The target is the leucine-rich repeat protein SHOC-2, a scaffold in RAS–MAPK signalling. The site lies along the parallel strands of its repeats and the loops beside them, where hydrophobic side chains sit among polar and charged ones.

Target sequence: MVFVGYVTGGVQDDDDGDDIIENTTSLISHTDGIKALEAPLCYVEQQSSASPINEGLLSSLSNLTSLTLSRNCFTSYPVGGPSQFCSVYTVNLEHNQISKIPFGIFSRAKNLNKLNMKENRISSLPLDIGTWTNMVELNLGTNQLTKIPDDIQLLQSLEVLILSNNLLKRLPATIGNLKKLRVLDLEENKLESIPNDIGYLCELQKLIIQSNQLTSLPRAIGRLANLTLLNVGENNLSSLPEEIGTLENLETLLINDNPSLHHLPFELALCNSLQIMGIENCPLSQIPPDIVNGGPSLVIQFLKMKGPYRSM

The starting design is a helical minibinder of 70 residues: MNRENKTPEEKKEDRRKAMYEAHLYRRYLRKNASKEEARDLFYDYMRRYIEEKGLYADVDDLYDRFFVRQ

Predicted complex (target, then binder):
Amino acid sequence: MVFVGYVTGGVQDDDDGDDIIENTTSLISHTDGIKALEAPLCYVEQQSSASPINEGLLSSLSNLTSLTLSRNCFTSYPVGGPSQFCSVYTVNLEHNQISKIPFGIFSRAKNLNKLNMKENRISSLPLDIGTWTNMVELNLGTNQLTKIPDDIQLLQSLEVLILSNNLLKRLPATIGNLKKLRVLDLEENKLESIPNDIGYLCELQKLIIQSNQLTSLPRAIGRLANLTLLNVGENNLSSLPEEIGTLENLETLLINDNPSLHHLPFELALCNSLQIMGIENCPLSQIPPDIVNGGPSLVIQFLKMKGPYRSM
Amino acid sequence: MNRENKTPEEKKEDRRKAMYEAHLYRRYLRKNASKEEARDLFYDYMRRYIEEKGLYADVDDLYDRFFVRQ
């Protein structure tokens, strides 16, 4: 089995008093041997159950700026200790079998702003997650998370949070304190509700909650002034809040595959930025079948003409 | 090329057409493809659809609208 890893970036100092020079070293392939490794850079990707690259090998690396060990068979975190992450900006451990992120592993990672651990076996987040204050993108999709700790609120630099395909039944209200959050992906969980605090996400542009167990949306959804995409398809929604009409920047609304959704608020006619509405496989029995079969543009026109907004 | 001569209104309508097709195809992929295959299938299909219809649309923008880059 060939094992390939990749590490980029770093700062290398010259002994002749030269200025510190940031280096980016070429791809290092396991098939070509690790001996071609230059000191500040290593890209490592393990492709078999055999583990030729282990904690000892990686612990000898310094000045890492990027670590990619995706699509391997790691069952535990594959790197030595927190001192190895002082200069790292990105870590990608996608598609492994890792069950936990060790406490303190990123305690010295002041530059770490992107962590991808998609497609692992993580069931809980480390107790020191609140120290990840410089994280910008956190991908924990396709894991086994059952809850998100309240300390998620301390990740004040967070712009992208991917929690798709986990086992979440609820979110902490403190999620609303993520003031820079632009993308929240909660697709394919077991969410029964969304806290009203979601409305405090003033920068949120994409909210993806497709394939959950929602029966309603909080009215506070209407406070998401920057929201451009709302995906609530494949739920059990019986209604949409009237406040949907205050989403002035909403361009895409996906409500498809909600088998209990029989009516829509007239306030949908107020979504002046709306370009696409997905309504497939909803009964919409309160709307004439000819209108529903005519498509989403005709549905919006119907709501405008039948409700209090016909003159607008 | 035809697309370079379109008005702003025509370009907007092209993007709307492409966005709706992207929504339908993404819905299809969720039922009929693995998540590992979905990105490549989406790009292949949407590139062909845009080219075939002569639409002013960018597949990367369509992907970013309906998917979260990972």

All structures here are computer models, and the effects on binding are predicted from them rather than measured. Each mutant is made from, and compared with, the working design, meaning the best design so far.

Binder Asp64, in helix 3, makes a backbone hydrogen bond to target Lys206. What does Asp64Tyr do?

Prediction: Computed binding goes down, and the mutant has no reliable placement on the target. A backbone bond need not depend on the side chain, so the loss may come from removing a negative charge near the lysine or adding a bulky ring. Asp64 stays.

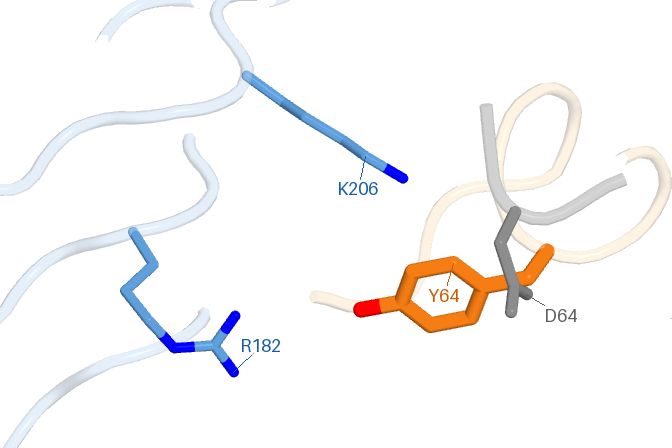
Asp64Tyr is laid onto the earlier pose, with the old side chain gray, the new one orange, and target Arg182 and Lys206 blue. Dashes in these pictures mark polar contacts in a single prediction; the text goes by what most predictions agree on, which may be fewer bonds.

In binder helix 1, Met19 rests against target Gln275 and Ile276. How does Met19Leu fare?

Prediction: It is a far better predicted binder and becomes the working design. Leu19 keeps the contact with Ile276 but not Gln275, and binder Phe66 now reaches Ile276 too. Leucine, shorter and less flexible than methionine, may let these hydrophobic groups settle together more closely.

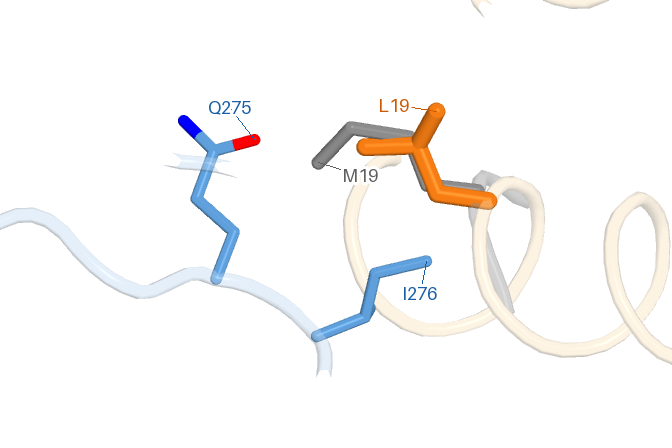
Met19Leu is shown beside target Gln275 and Ile276.

Binder Leu24, also in helix 1, lies against target Glu280. What follows from Leu24His?

Prediction: A large predicted loss follows, and Leu24 is kept. No dependable complex emerges to show what histidine touches. Leucine probably covers the nonpolar stem of the glutamate, a role that a polar ring may fill poorly.

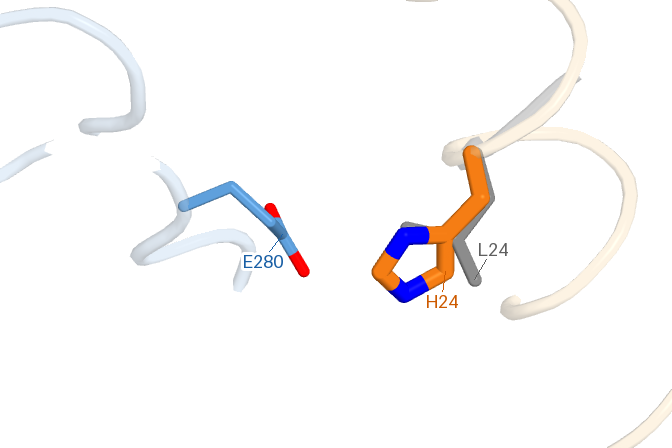
Leu24His is overlaid on the earlier pose next to target Glu280.

Lys31 in binder helix 1 forms a salt bridge with target Asp257. What is the effect of Lys31Asn?

Prediction: Predicted binding is greatly reduced, leaving the binder's position uncertain. Asparagine is neutral and shorter, so it presumably gives up the attraction to this acidic loop. The working design retains Lys31.

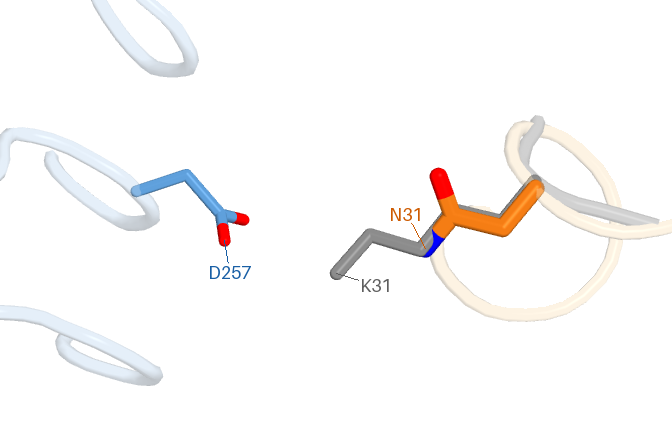
Lys31Asn is superimposed on the earlier pose with target Asp257.

What happens when Leu24Phe puts an aromatic ring in place of the helix 1 leucine that touches target Glu280?

Prediction: Computed binding falls steeply, with no trustworthy docking arrangement, and the mutation is dropped. Phenylalanine is hydrophobic, so polarity alone cannot account for both losses at this position. Together with histidine, it suggests that a flat, rigid ring fits less well than leucine's branched chain.

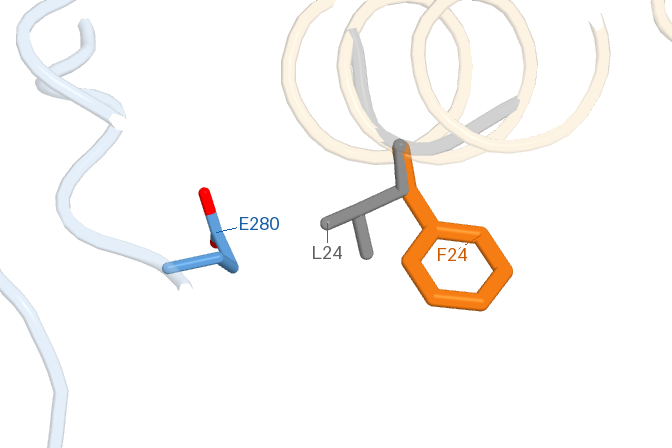
Leu24Phe is placed on the earlier pose beside target Glu280.

Binder Tyr20, in helix 1, contacts target Ile276 and Pro296 and hydrogen-bonds to target Glu280. How does Tyr20Leu compare?

Prediction: This mutant is a much poorer predicted binder, so Tyr20 remains. Its new contacts cannot be assigned with confidence. Leucine preserves hydrophobic character, but it has no hydroxyl for Glu280 and probably lacks the reach to span the same surface.

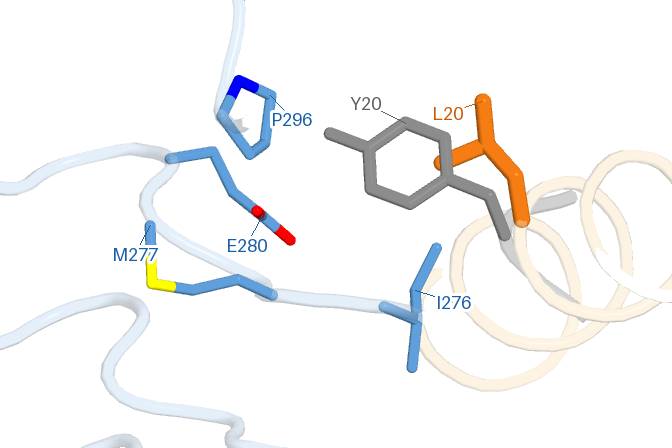
Tyr20Leu appears with target Ile276, Met277, Glu280 and Pro296.

Val68, in the loop at the binder's C-terminal end, sits on target strand residues Ile162, Val183 and Asp185. What does Val68Lys do?

Prediction: Computed binding drops sharply, and no settled pose is found. Although lysine could in principle pair with Asp185, the patch is largely hydrophobic and likely suits a compact nonpolar side chain better than a long charged one. Val68 is retained.

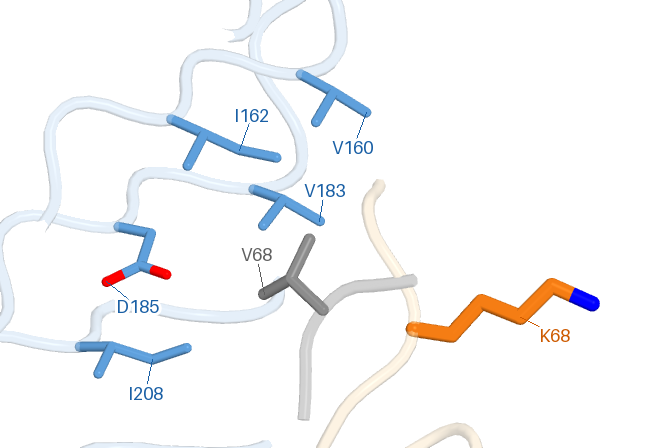
Val68Lys is laid onto the earlier pose among target Val160, Ile162, Val183, Asp185 and Ile208.

Tyr20Met puts a flexible side chain where the binder's tyrosine meets target Ile276, Pro296 and Glu280. What is the result?

Prediction: The result is a large predicted loss, and the working design stands. The modelled complex is too uncertain to interpret in detail. Methionine reaches further than leucine, yet both lack the ring and the hydroxyl, which suggests that hydrophobic contact alone is not enough here.

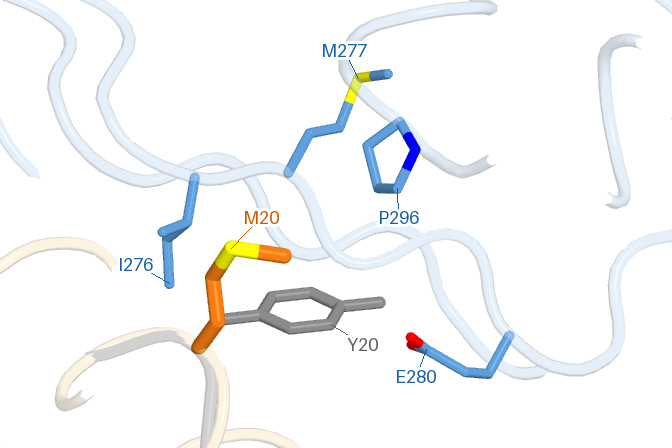
Tyr20Met is overlaid on the earlier pose near target Ile276, Met277, Glu280 and Pro296.

Binder Arg27, within helix 1, forms a salt bridge with target Asp257 and leans on target Glu280. How does Arg27Pro fare?

Prediction: Predicted binding is strongly reduced, with no convincing bound arrangement, so Arg27 stays. Proline removes the positive charge and also lacks the backbone NH that a helix uses for hydrogen bonding. Either could explain the loss, and this mutant does not separate them.

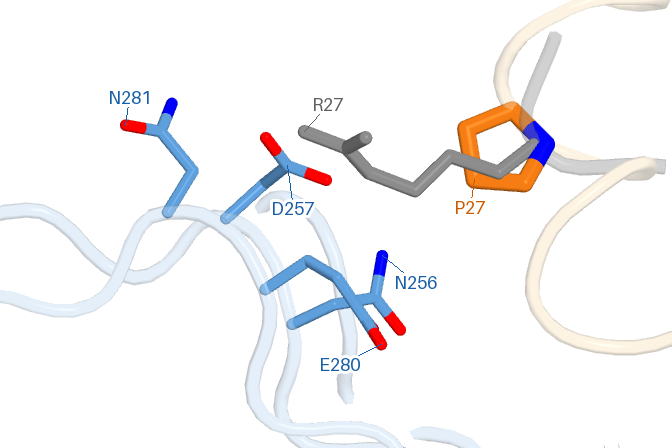
Arg27Pro is set on the earlier pose with target Asn256, Asp257, Glu280 and Asn281.

What does Tyr20Asp do, exchanging the binder ring that lies on target Ile276 and Pro296 and bonds to Glu280 for a carboxylate?

Prediction: Computed binding goes far down, and the mutation is set aside. The binder cannot be placed reliably, but aspartate would be expected to lose the ring's packing and bring a negative charge toward Glu280. Leucine, methionine and aspartate all fall short, pointing to tyrosine's combination of aromatic surface and hydrogen-bond donor.

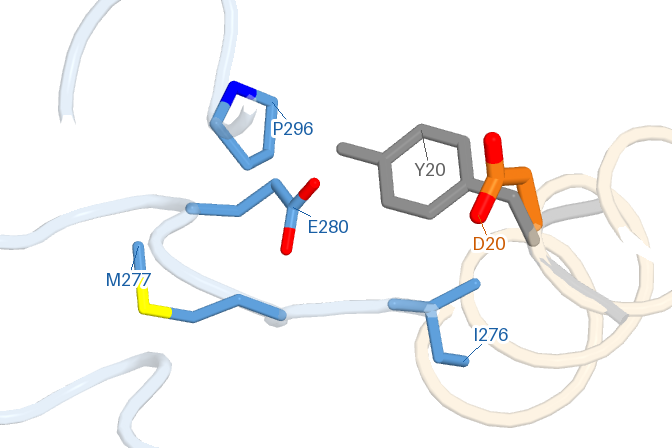
Tyr20Asp is superimposed on the earlier pose by target Ile276, Met277, Glu280 and Pro296.

Leu19 in binder helix 1 nestles against target Ile276. What follows from Leu19Val?

Prediction: The mutant is a far poorer predicted binder with no well-defined pose, and Leu19 is kept. Valine may be too short to reach Ile276, and its branching near the backbone is less favorable in a helix. Since leucine also outperforms methionine, shape seems to matter as well as hydrophobicity.

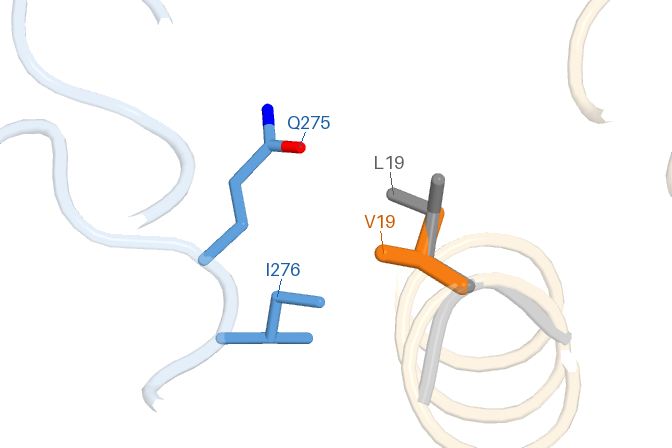
Leu19Val is placed on the earlier pose beside target Gln275 and Ile276.

Binder His23, in helix 1, fits against target Leu254, Asn256 and Gly278 and hydrogen-bonds to target Glu280. What is the effect of His23Trp?

Prediction: There is a large predicted loss, so His23 remains. Where the tryptophan would lie is unclear. Histidine appears to use the space above Gly278, which has no side chain, and the larger indole probably cannot fit there while keeping the bond to Glu280.

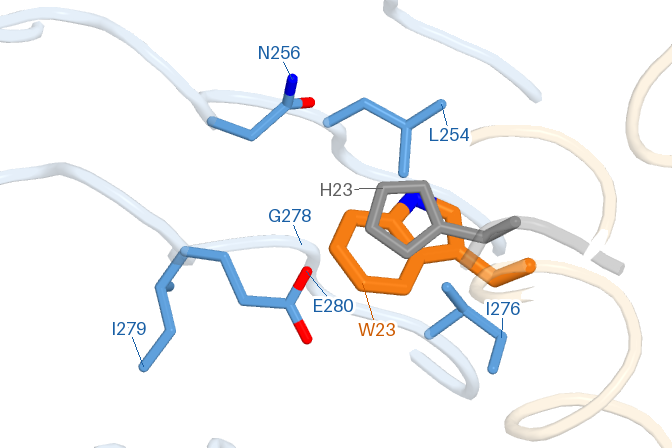
His23Trp is shown among target Leu254, Asn256, Ile276, Gly278, Ile279 and Glu280.

His23Asn substitutes a small amide for the binder ring that touches target Leu254, Asn256 and Gly278 and bonds to Glu280. How does it compare?

Prediction: Predicted binding is much reduced, the docking is doubtful, and the mutation is not carried forward. Asparagine can donate a hydrogen bond, but may reach less far and fill less of the space. Losses with both a larger and a smaller residue suggest that histidine matches this spot closely.

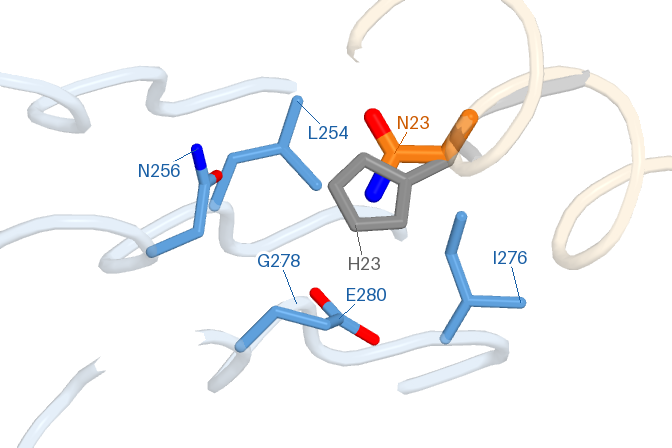
His23Asn is overlaid on the earlier pose with target Leu254, Asn256, Ile276, Gly278 and Glu280.

Arg69, in the binder's C-terminal loop, only grazes target Ile162. What does Arg69Gly do?

Prediction: Predicted binding is improved, and this mutant becomes the working design. Gly69 makes a backbone hydrogen bond to target Lys118, while binder Val68 trades its contact with target Ile162 for one with Ile208. Binder Asp64 loses its backbone bond to target Lys206, and binder Gln70 its hydrogen bond to target Asn139. Glycine's flexibility may let the tail lie more comfortably, though these mixed changes do not fully explain the gain.

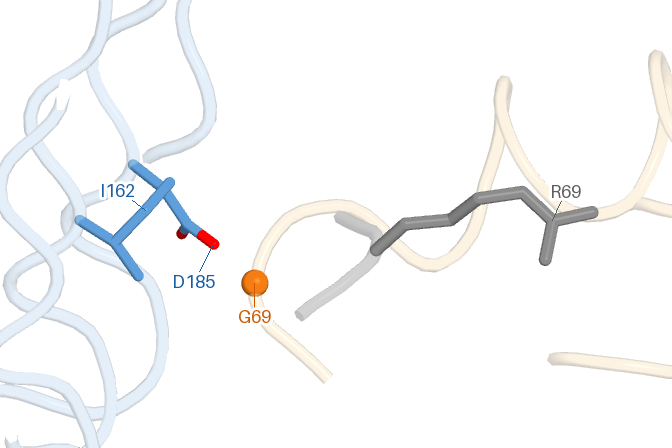
Arg69Gly appears near target Ile162 and Asp185, with the old binder laid onto the new pose.

Binder Arg65, in helix 3, lies against target Leu229, forms a salt bridge with Glu251 and hydrogen-bonds to Thr252. How does Arg65Thr fare?

Prediction: Computed binding goes up by a large margin, and the mutation is kept. Thr65 loses the arginine's polar contacts and only brushes target Lys206 and Leu229. Elsewhere, binder Arg15 gains a hydrogen bond to target Gln275, and binder Asp64 recovers its backbone bond to Lys206. Threonine's own contacts do not explain the gain, but a smaller side chain may allow the rest of the binder to seat better.

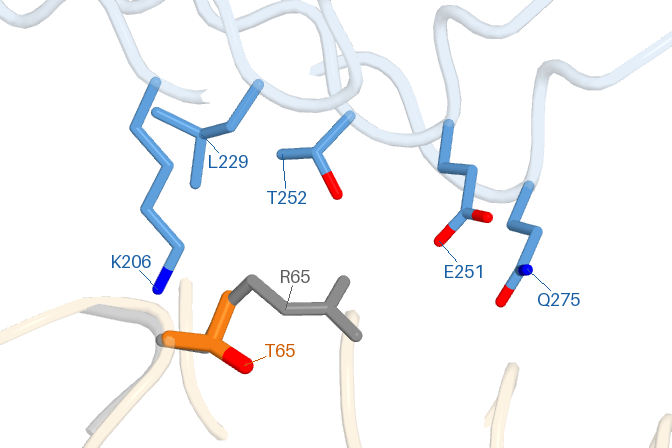
Arg65Thr is shown with target Lys206, Leu229, Glu251, Thr252 and Gln275.

The best design overall carries Met19Leu, Arg69Gly and Arg65Thr. It is a far better predicted binder than the starting design, and its interface is modelled with confidence.

Final sequence: MNRENKTPEEKKEDRRKALYEAHLYRRYLRKNASKEEARDLFYDYMRRYIEEKGLYADVDDLYDTFFVGQ

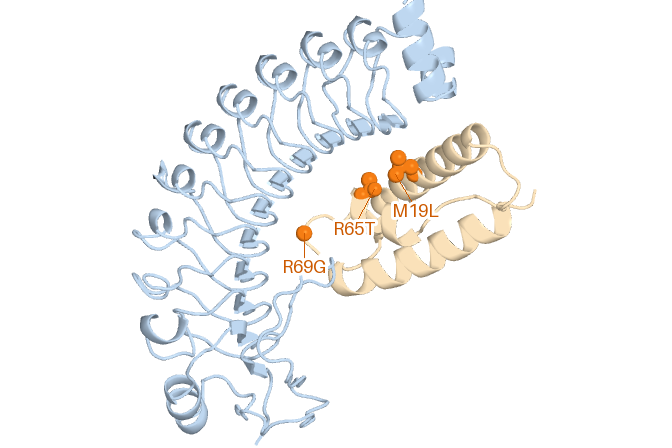
The whole final complex shows the target in pale blue and the binder in pale orange, with side chains that differ from the start as orange spheres.

The predictions favor a binder whose first helix carries most of the interface, with closely fitted side chains around target Ile276, Gly278 and Glu280. On the binder, that means leucine at 19 and 24 for packing, and tyrosine at 20 and histidine at 23 to combine ring contacts with hydrogen bonds to Glu280.

They also favor positive charge facing the target's acidic loops. Binder Arg27 pairs with target Asp257, and lysine is preferred to asparagine at binder position 31, although its salt bridge is absent from the final model. Binder Arg26, Arg30 and Lys35 engage the target's cluster of Glu187, Glu188 and Glu234, but no mutant tests them.

Toward the binder's C-terminus, the favored arrangement keeps Asp64 and lays Val68 and the untested Phe66 on the target's strands. Threonine at 65 and glycine at 69 do better than arginine, even at the cost of a salt bridge at 65. The changes to avoid, by these predictions, are valine at 19, loss of the tyrosine at 20, a larger or smaller residue at 23, rings at 24, proline at 27, tyrosine at 64 and a long charged side chain at 68.